Side-chain swaps in a nanobody against a Paenibacillus serine/threonine protein kinase

Target, a serine/threonine protein kinase from an unclassified Paenibacillus (possibly a single domain): MSYVKYGIRPEFVERVKLKLKNPAVKDRIKLLVNGITKYDLADRAKVKKLVRNGASILQEKLTDTQEEQLVQFVLSLKIDPNNTFHLIKLWGMFR

Starting nanobody, numbered sequentially rather than by an antibody scheme: QVQLVESGGGLVQPGRSLRLSCAASGYDFDILYAAWYRQAPGKQRELVASINLFGSKKYADSVKGRFTISRDNGKNTVYLQMNSLKPEDTAVYYCNVNGPAYWGQGTQVTVSS

Co-folded model of the target and the binder:
Amino acid sequence: MSYVKYGIRPEFVERVKLKLKNPAVKDRIKLLVNGITKYDLADRAKVKKLVRNGASILQEKLTDTQEEQLVQFVLSLKIDPNNTFHLIKLWGMFR
Amino acid sequence: QVQLVESGGGLVQPGRSLRLSCAASGYDFDILYAAWYRQAPGKQRELVASINLFGSKKYADSVKGRFTISRDNGKNTVYLQMNSLKPEDTAVYYCNVNGPAYWGQGTQVTVSS
């Protein structure tokens, strides 16, 4: 569980997974990430904006510490949104 | 509640230009995703242009090079600049901002000689 080493709690992850079962929430997250690139996901300022807007959609209030933990985790993933194997690996991490 | 107001449509001759505006109101929020759609009589609503959180733009092939989507985050407004208009562009144009639940009433664009 690589997200735990960034201080992200499993309880938070499970809560997010449950909220993403709501199609309206899922659709808004899809719009948030529409057209983002691997270069966007390597940019700290852009990742911070994604985390803040994602938390707002999910109705999750983040402390400054929690926000930074999520930003650092996303930066560490080095995900290419166009690489199917990266997406499969990401899915398996949160299953 | 978010409200969307489209404006700028009208009747114009082929080759002319129009600029559509979509003003979003209903509290402070970022434009995460915005799009213009159009629907001509007897046809399905189609995506014309979109702009994402980071300013990346996409266009339908039929409007590339003629239409430009843009936004002014300070005014919570999305624009569609439509140049070199053709009769085939005749439709009701709708904006959509931050999700499928927020559609405006549309603005009519008619291109006819």

Every structure and binding outcome below was computed, and none was measured.

Round 1. The swaps p.Tyr33Leu/p.Leu53Pro/p.Asn98His/p.Gly99Asp were made in the starting design, which served as the reference. Binder Tyr33 had rested on target Leu31 and Asn34, and Leu53 on target Lys49, while the CDR3 residues Asn98 and Gly99 had grazed target Leu31. The predicted binding outlook was neutral, and the reference was kept. The nanobody shifted, placing Leu33 against target Arg28, Leu31 and Leu32, and Pro53 against target Leu32 and Asn53. His98 and Asp99 hydrogen-bonded to target Ser56 and Gln59, respectively. These gains may have offset losses such as the contact of binder Phe54 with target Asp40.

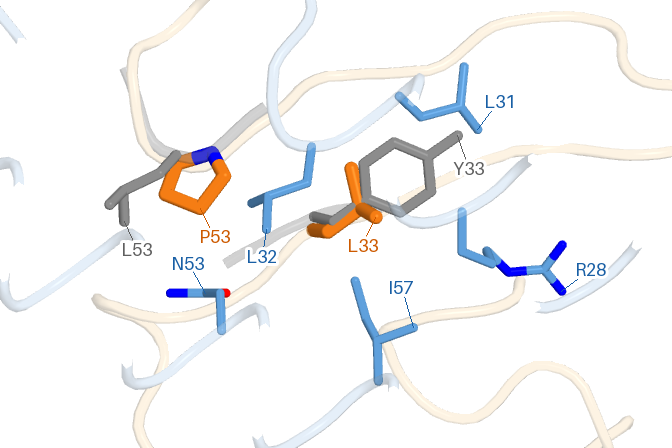
p.Tyr33Leu/p.Leu53Pro near target Arg28, Leu31, Leu32, Asn53 and Ile57, with the old binder laid onto the new pose (old side chains gray, new orange, target blue). In every panel, a dashed line is a polar contact in that particular model; some don't hold up in repeat predictions, and the text doesn't count them.

Round 2. In p.Tyr33Arg/p.Leu53Tyr/p.Asn98Thr/p.Pro100Tyr, the first three positions had touched the target, whereas Pro100 had made no lasting contact. Swapped into the reference, the set severely impaired predicted binding. No reliable pose emerged. Arginine beside target Leu31 may have been unfavorable, but no swap could be singled out.

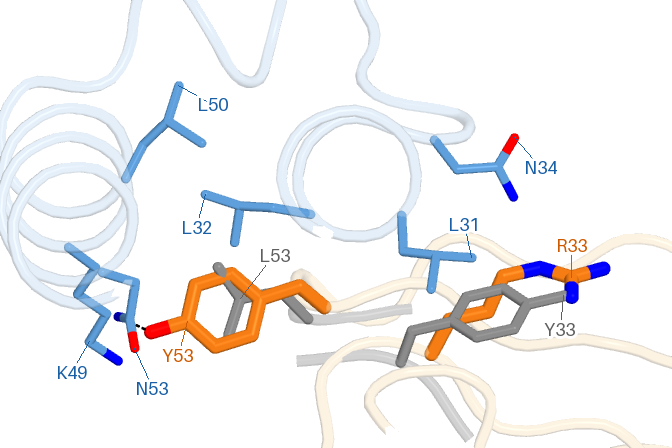
p.Tyr33Arg/p.Leu53Tyr with target Leu31, Leu32, Asn34, Lys49, Leu50 and Asn53.

Round 3. The set p.Phe29Tyr/p.Tyr33Gly/p.Asn52Glu/p.Leu53Arg altered the non-contacting Phe29, the packing residues Tyr33 and Leu53, and Asn52, which had hydrogen-bonded to the backbone of target Asn34. Owing to these swaps, the modelled complex weakened greatly. The binder could not be placed with confidence. Removing the ring at 33 and putting a positive charge near target Lys49 were both plausible causes.

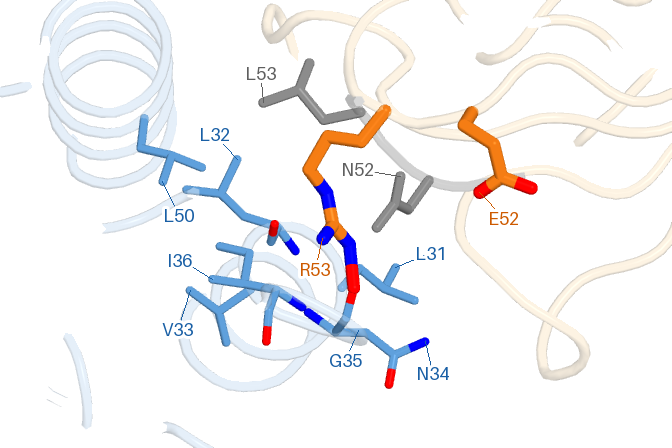
p.Asn52Glu/p.Leu53Arg with target Leu31 through Ile36 and Leu50.

Round 4. Alone, p.Tyr33Val replaced the CDR1 ring that lay on target Leu31 and Asn34. The predicted consequence was much weaker binding. In a shifted pose, Val33 touched target Leu31 and Leu32, and binder Phe54 left target Lys49 and Leu50. New hydrogen bonds, including binder Tyr37 to target Arg28, did not compensate. Short, branched valine probably could not fill the space that tyrosine had occupied.

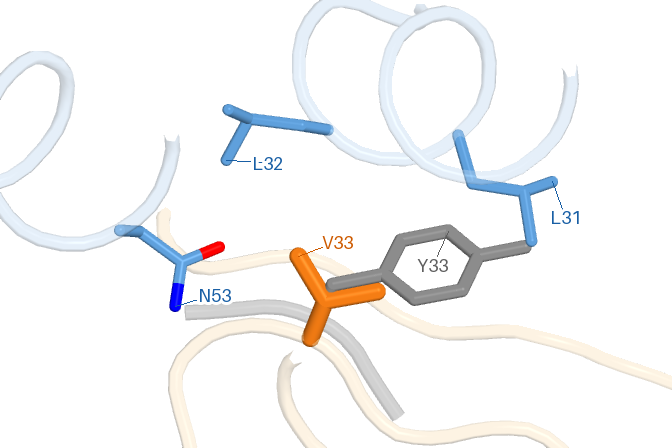
p.Tyr33Val with target Leu31, Leu32 and Asn53, the old binder laid onto the new pose.

Round 5. Before p.Asp30Lys/p.Leu32Ile/p.Tyr33His/p.Phe54Leu, binder Asp30 had brushed target Lys49 and Asn53, and binder Leu32 had met target Leu32, Asn53 and Ile57. Tyr33 had covered target Leu31 and Asn34, and Phe54 had sat among target Ile36, Asp40, Lys46, Lys49 and Leu50. Set against the reference, the variant was a weaker predicted binder. His33 and Leu54 kept their predecessors' partners and Lys30 hydrogen-bonded to target Asn53, but Ile32 retained only target Leu32. Reduced packing at 32, or the smaller side chains at 33 and 54, may have been responsible.

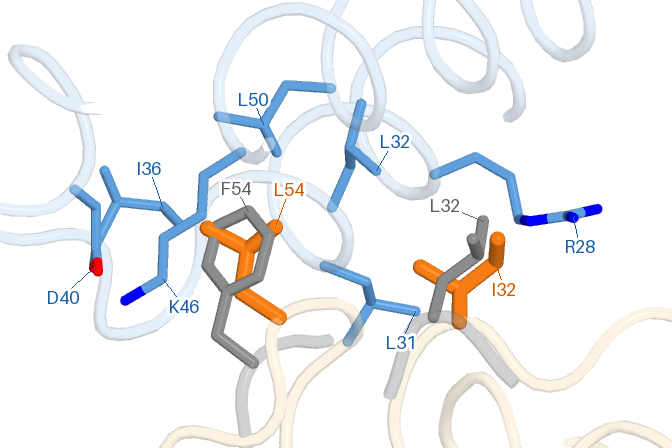
p.Leu32Ile/p.Phe54Leu with target Arg28, Leu31, Leu32, Ile36, Asp40, Lys46 and Leu50.

Round 6. The swap p.Gly99Leu added a side chain where CDR3 had skimmed target Leu31. The predicted outlook was strongly negative. No dependable pose was found. Because Asp99 had been accommodated in the shifted pose of round 1, glycine was not indispensable, but a bulky nonpolar group may not have fitted.

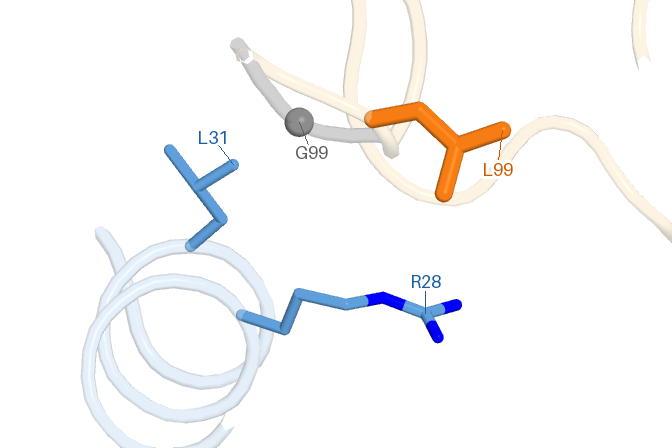
p.Gly99Leu with target Arg28 and Leu31, the variant laid onto the earlier design's pose.

Round 7. In CDR2, p.Leu53Ile changed the branching of a residue that leaned on target Lys49. Introduced into the reference, it boosted predicted binding, and the variant became the new reference. Ile53 kept that contact and also reached target Leu50. Branching closer to the backbone probably fitted this helix surface better.

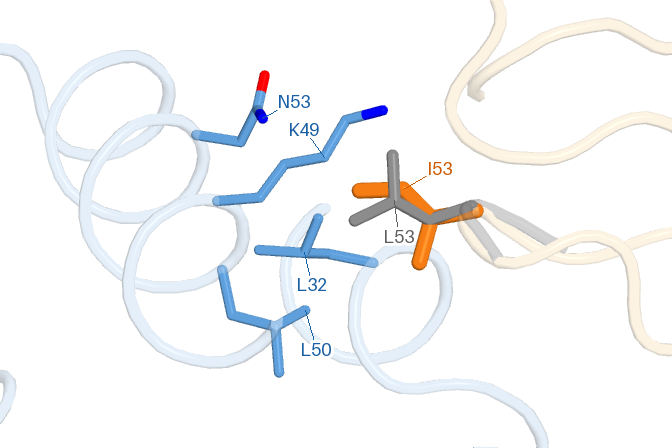
p.Leu53Ile with target Leu32, Lys49, Leu50 and Asn53.

Round 8. The swap p.Asn52Ser shortened a CDR2 residue that, in the new reference, hydrogen-bonded to the backbone of target Asn34 and Gly35. As a result, the computed complex weakened sharply. Ser52 lay against Gly35 but formed neither bond. Its hydroxyl was probably too short to replace the amide's grip on this loop.

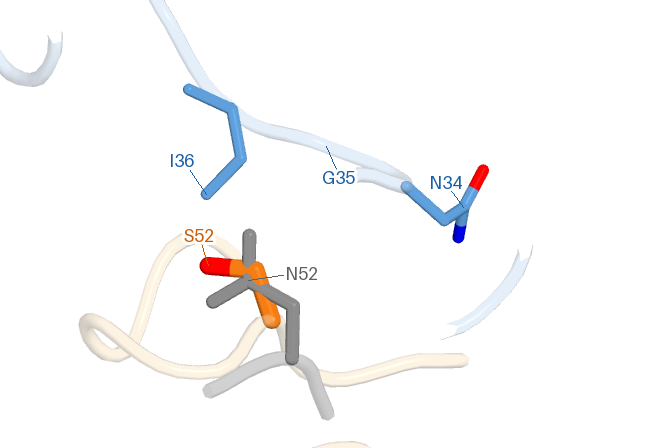
p.Asn52Ser with target Asn34, Gly35 and Ile36.

Round 9. In CDR1, p.Leu32Phe enlarged a side chain then touching target Leu32 and Asn53. The consequence was strengthened predicted binding, and the swap joined Ile53 in the reference. Phe32 packed against target Arg28, Leu31, Leu32 and Ile57, and binder Asn98 gained a backbone hydrogen bond to target Arg28. The broad ring appeared to cover this largely nonpolar helical patch more fully than leucine had.

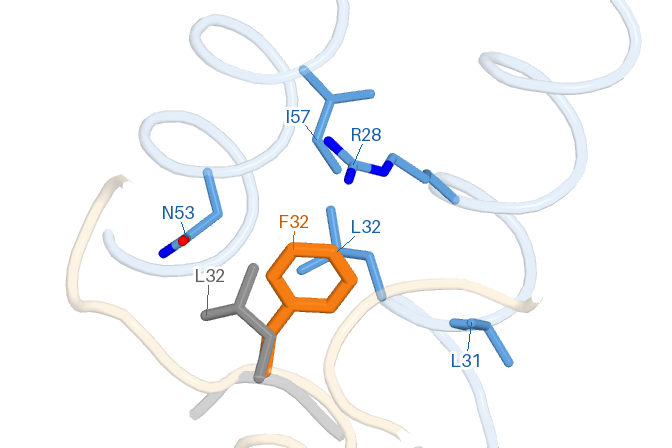
p.Leu32Phe with target Arg28, Leu31, Leu32, Asn53 and Ile57.

Round 10. The set p.Phe32Leu/p.Tyr33Phe/p.Asn52Thr/p.Gly99Asn changed both CDR1 rings on target Leu31, the asparagine bonded to the target loop, and the glycine at the edge of the site. Compared with the reference, the variant was predicted to bind far more weakly. Its placement was uncertain. Undoing round 9 and removing the Asn52 amide probably both contributed, although neither was isolated here.

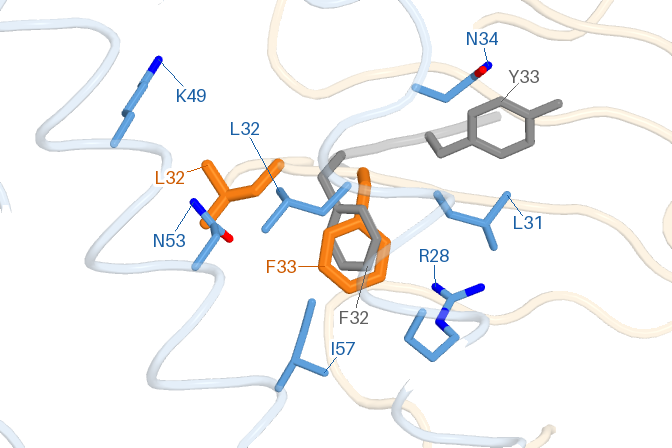
p.Phe32Leu/p.Tyr33Phe with target Arg28, Leu31, Leu32, Asn34, Lys49, Asn53 and Ile57.

Round 11. The swap p.Pro100Leu replaced a CDR3 proline that only just reached target Leu31. The computed outlook was neutral, and the reference stood. Leu100 grazed target Arg28, while binder Phe32 gained target Asn53 and Phe54 lost target Lys49. The position seemed too peripheral to matter much.

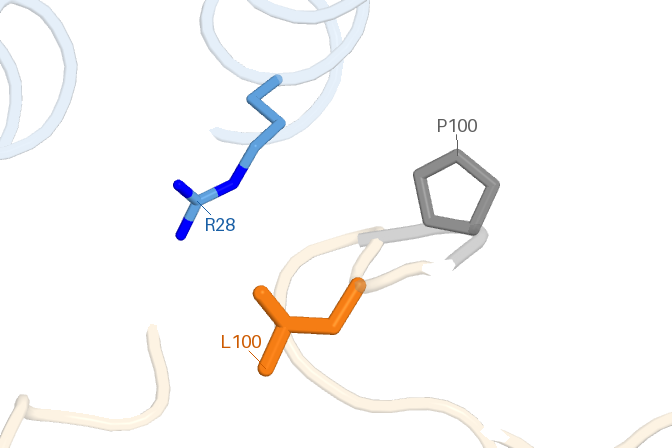
p.Pro100Leu with target Arg28, the old binder laid onto the new pose.

Round 12. With p.Phe54Lys, a charged chain replaced the CDR2 ring seated among target Ile36, Asp40, Lys46, Lys49 and Leu50. Placed in the reference, it drastically impaired predicted binding. No credible pose remained. Although target Asp40 offered a possible salt bridge, the lost nonpolar packing and the neighboring target lysines likely counted for more.

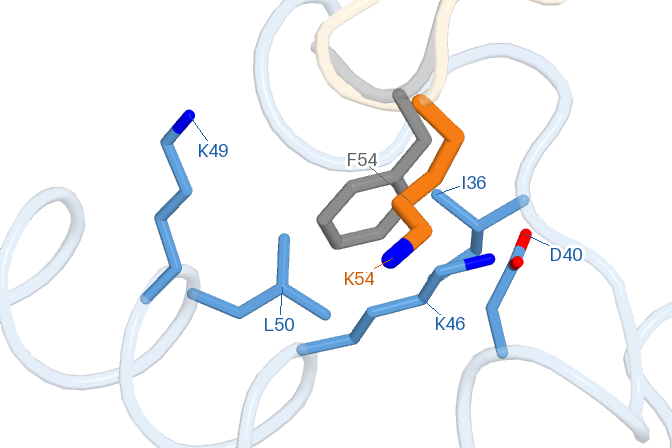
p.Phe54Lys with target Ile36, Asp40, Lys46, Lys49 and Leu50, the variant laid onto the earlier design's pose.

Round 13. The swap p.Asn98Ile altered the CDR3 residue that held target Arg28 through a backbone hydrogen bond. Owing to it, the modelled complex weakened markedly. The bond disappeared, and Ile98 made only glancing contact with target Leu31. Since the bond involved backbone, the effect may have been indirect, with branched isoleucine reshaping the loop.

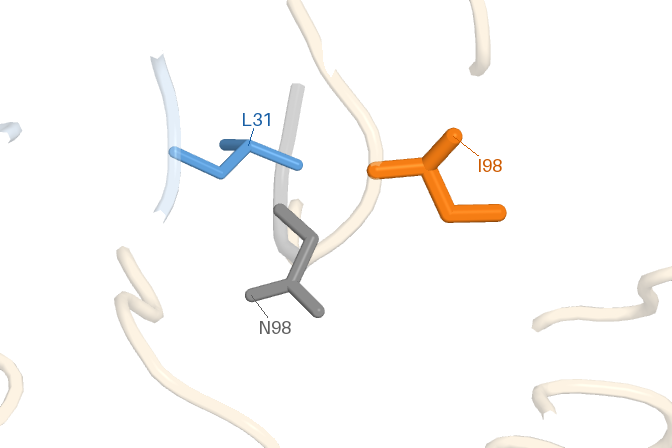
p.Asn98Ile with target Leu31, the old binder laid onto the new pose.

Round 14. In CDR3, p.Tyr102Leu removed a tyrosine that both packed against and hydrogen-bonded to target Arg28. The predicted consequence was preserved binding, and the reference was retained. Leu102 had no persistent target contact, which suggested that the tyrosine's interactions had contributed little.

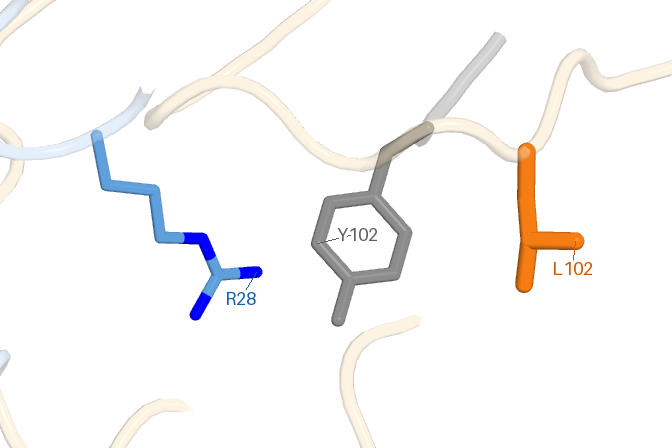
p.Tyr102Leu with target Arg28.

Round 15. The swap p.Tyr27Ser trimmed a CDR1 residue with no regular partner on the target. Set against the reference, the variant was a roughly equivalent predicted binder and was not adopted. Ser27 also stayed clear of the target, so the ring appeared dispensable.

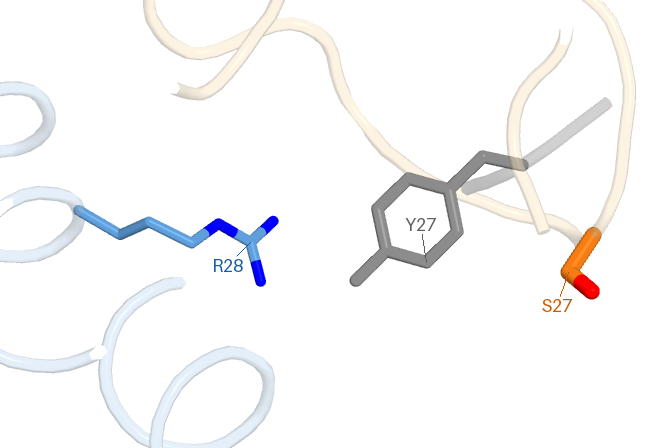
p.Tyr27Ser with target Arg28.

Round 16. The set p.Asp30Gln/p.Phe54Ala/p.Asn98Tyr/p.Tyr102Trp changed Asp30, by then hydrogen-bonded to target Asn53, along with Phe54 in its site around target Ile36 and Leu50, and two residues contacting target Arg28. The predicted outlook was heavily negative. Gln30 kept its bond, but Ala54 touched only target Asp40 and Lys46, and neither Tyr98 nor Trp102 held Arg28. Binder Asn52 exchanged its bond to target Asn34 for one to Asp40. The vacated site at 54 and the change at 98 were the likeliest causes.

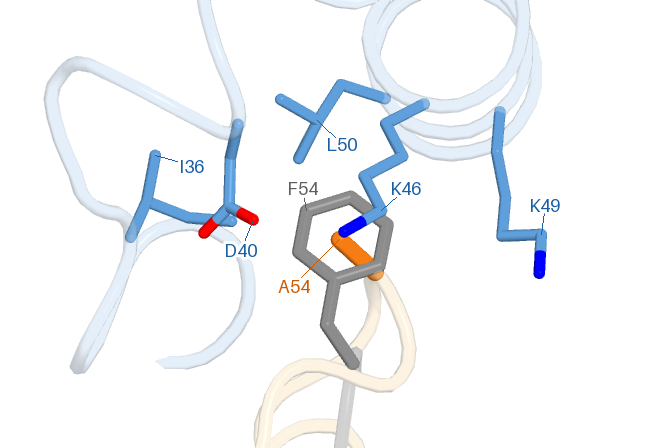
p.Phe54Ala with target Ile36, Asp40, Lys46, Lys49 and Leu50.

Round 17. The swap p.Tyr27Arg put a positive charge at the same non-contacting CDR1 position as round 15. Swapped into the reference, it left predicted binding essentially unaltered and was not kept. Arg27 did not engage the target, consistent with a position outside the interface.

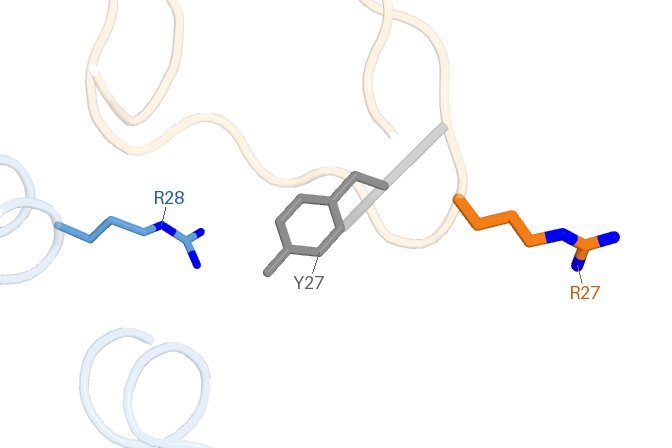
p.Tyr27Arg with target Arg28.

Round 18. In p.Asp28Val/p.Asp30Gln/p.Tyr33Trp/p.Gly55Ser, binder Asp28 and Gly55 had lacked stable contacts, Asp30 had bonded to target Asn53, and Tyr33 had lain on target Leu31 and Asn34. Owing to these swaps, the modelled complex strengthened, and the variant became the reference. Gln30 and Trp33 kept the same partners, Val28 and Ser55 stayed off the target, and binder Phe29 newly packed against target Asn53 and Ser56. The larger ring at 33 or the engagement of Phe29 may have helped, but no single swap could be credited.

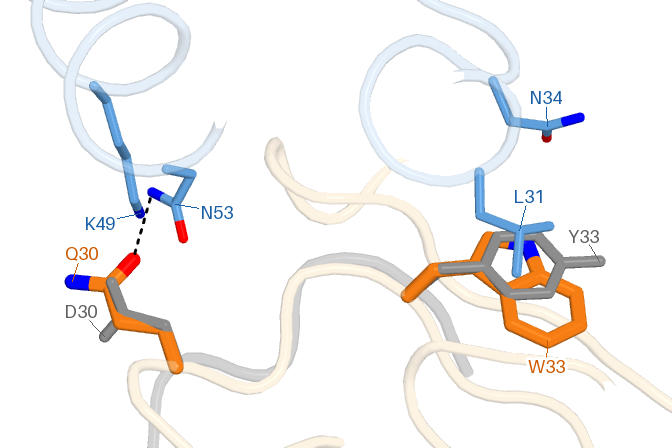
p.Asp30Gln/p.Tyr33Trp with target Leu31, Asn34, Lys49 and Asn53.

The best design overall carried p.Asp28Val/p.Asp30Gln/p.Leu32Phe/p.Tyr33Trp/p.Leu53Ile/p.Gly55Ser. It was predicted to bind far better than the starting nanobody, with a confidently modelled interface.

Final sequence: QVQLVESGGGLVQPGRSLRLSCAASGYVFQIFWAAWYRQAPGKQRELVASINIFSSKKYADSVKGRFTISRDNGKNTVYLQMNSLKPEDTAVYYCNVNGPAYWGQGTQVTVSS

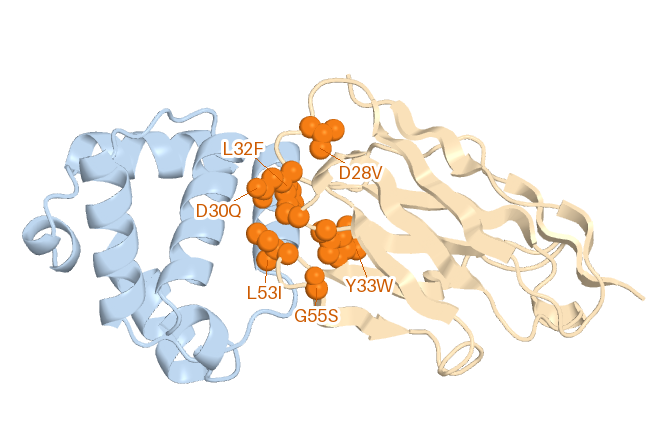
The whole final complex, with the target pale blue, the binder pale orange and side chains differing from the start as orange spheres.

The predictions favored an interface carried by CDR1 and CDR2. In CDR1, they preferred phenylalanine at 32, over target Arg28, Leu31, Leu32 and Ile57, and a large aromatic at 33, on target Leu31 and Asn34. Binder Phe29 added packing on target Arg52, Asn53 and Ser56, and position 30 supplied a hydrogen bond to target Asn53. In CDR2, they favored asparagine at 52 for the backbone of target Asn34 and Gly35, isoleucine at 53 against target Lys49, Leu50 and Asn53, and phenylalanine at 54 between target Ile36, Leu50 and their charged neighbors.

Binder positions 27, 100 and 102 tolerated the single swaps tested. The predictions argued against valine at 33, serine at 52, lysine at 54, isoleucine at 98 and leucine at 99, and, less directly, against shrinking the side chain at 32 or 54.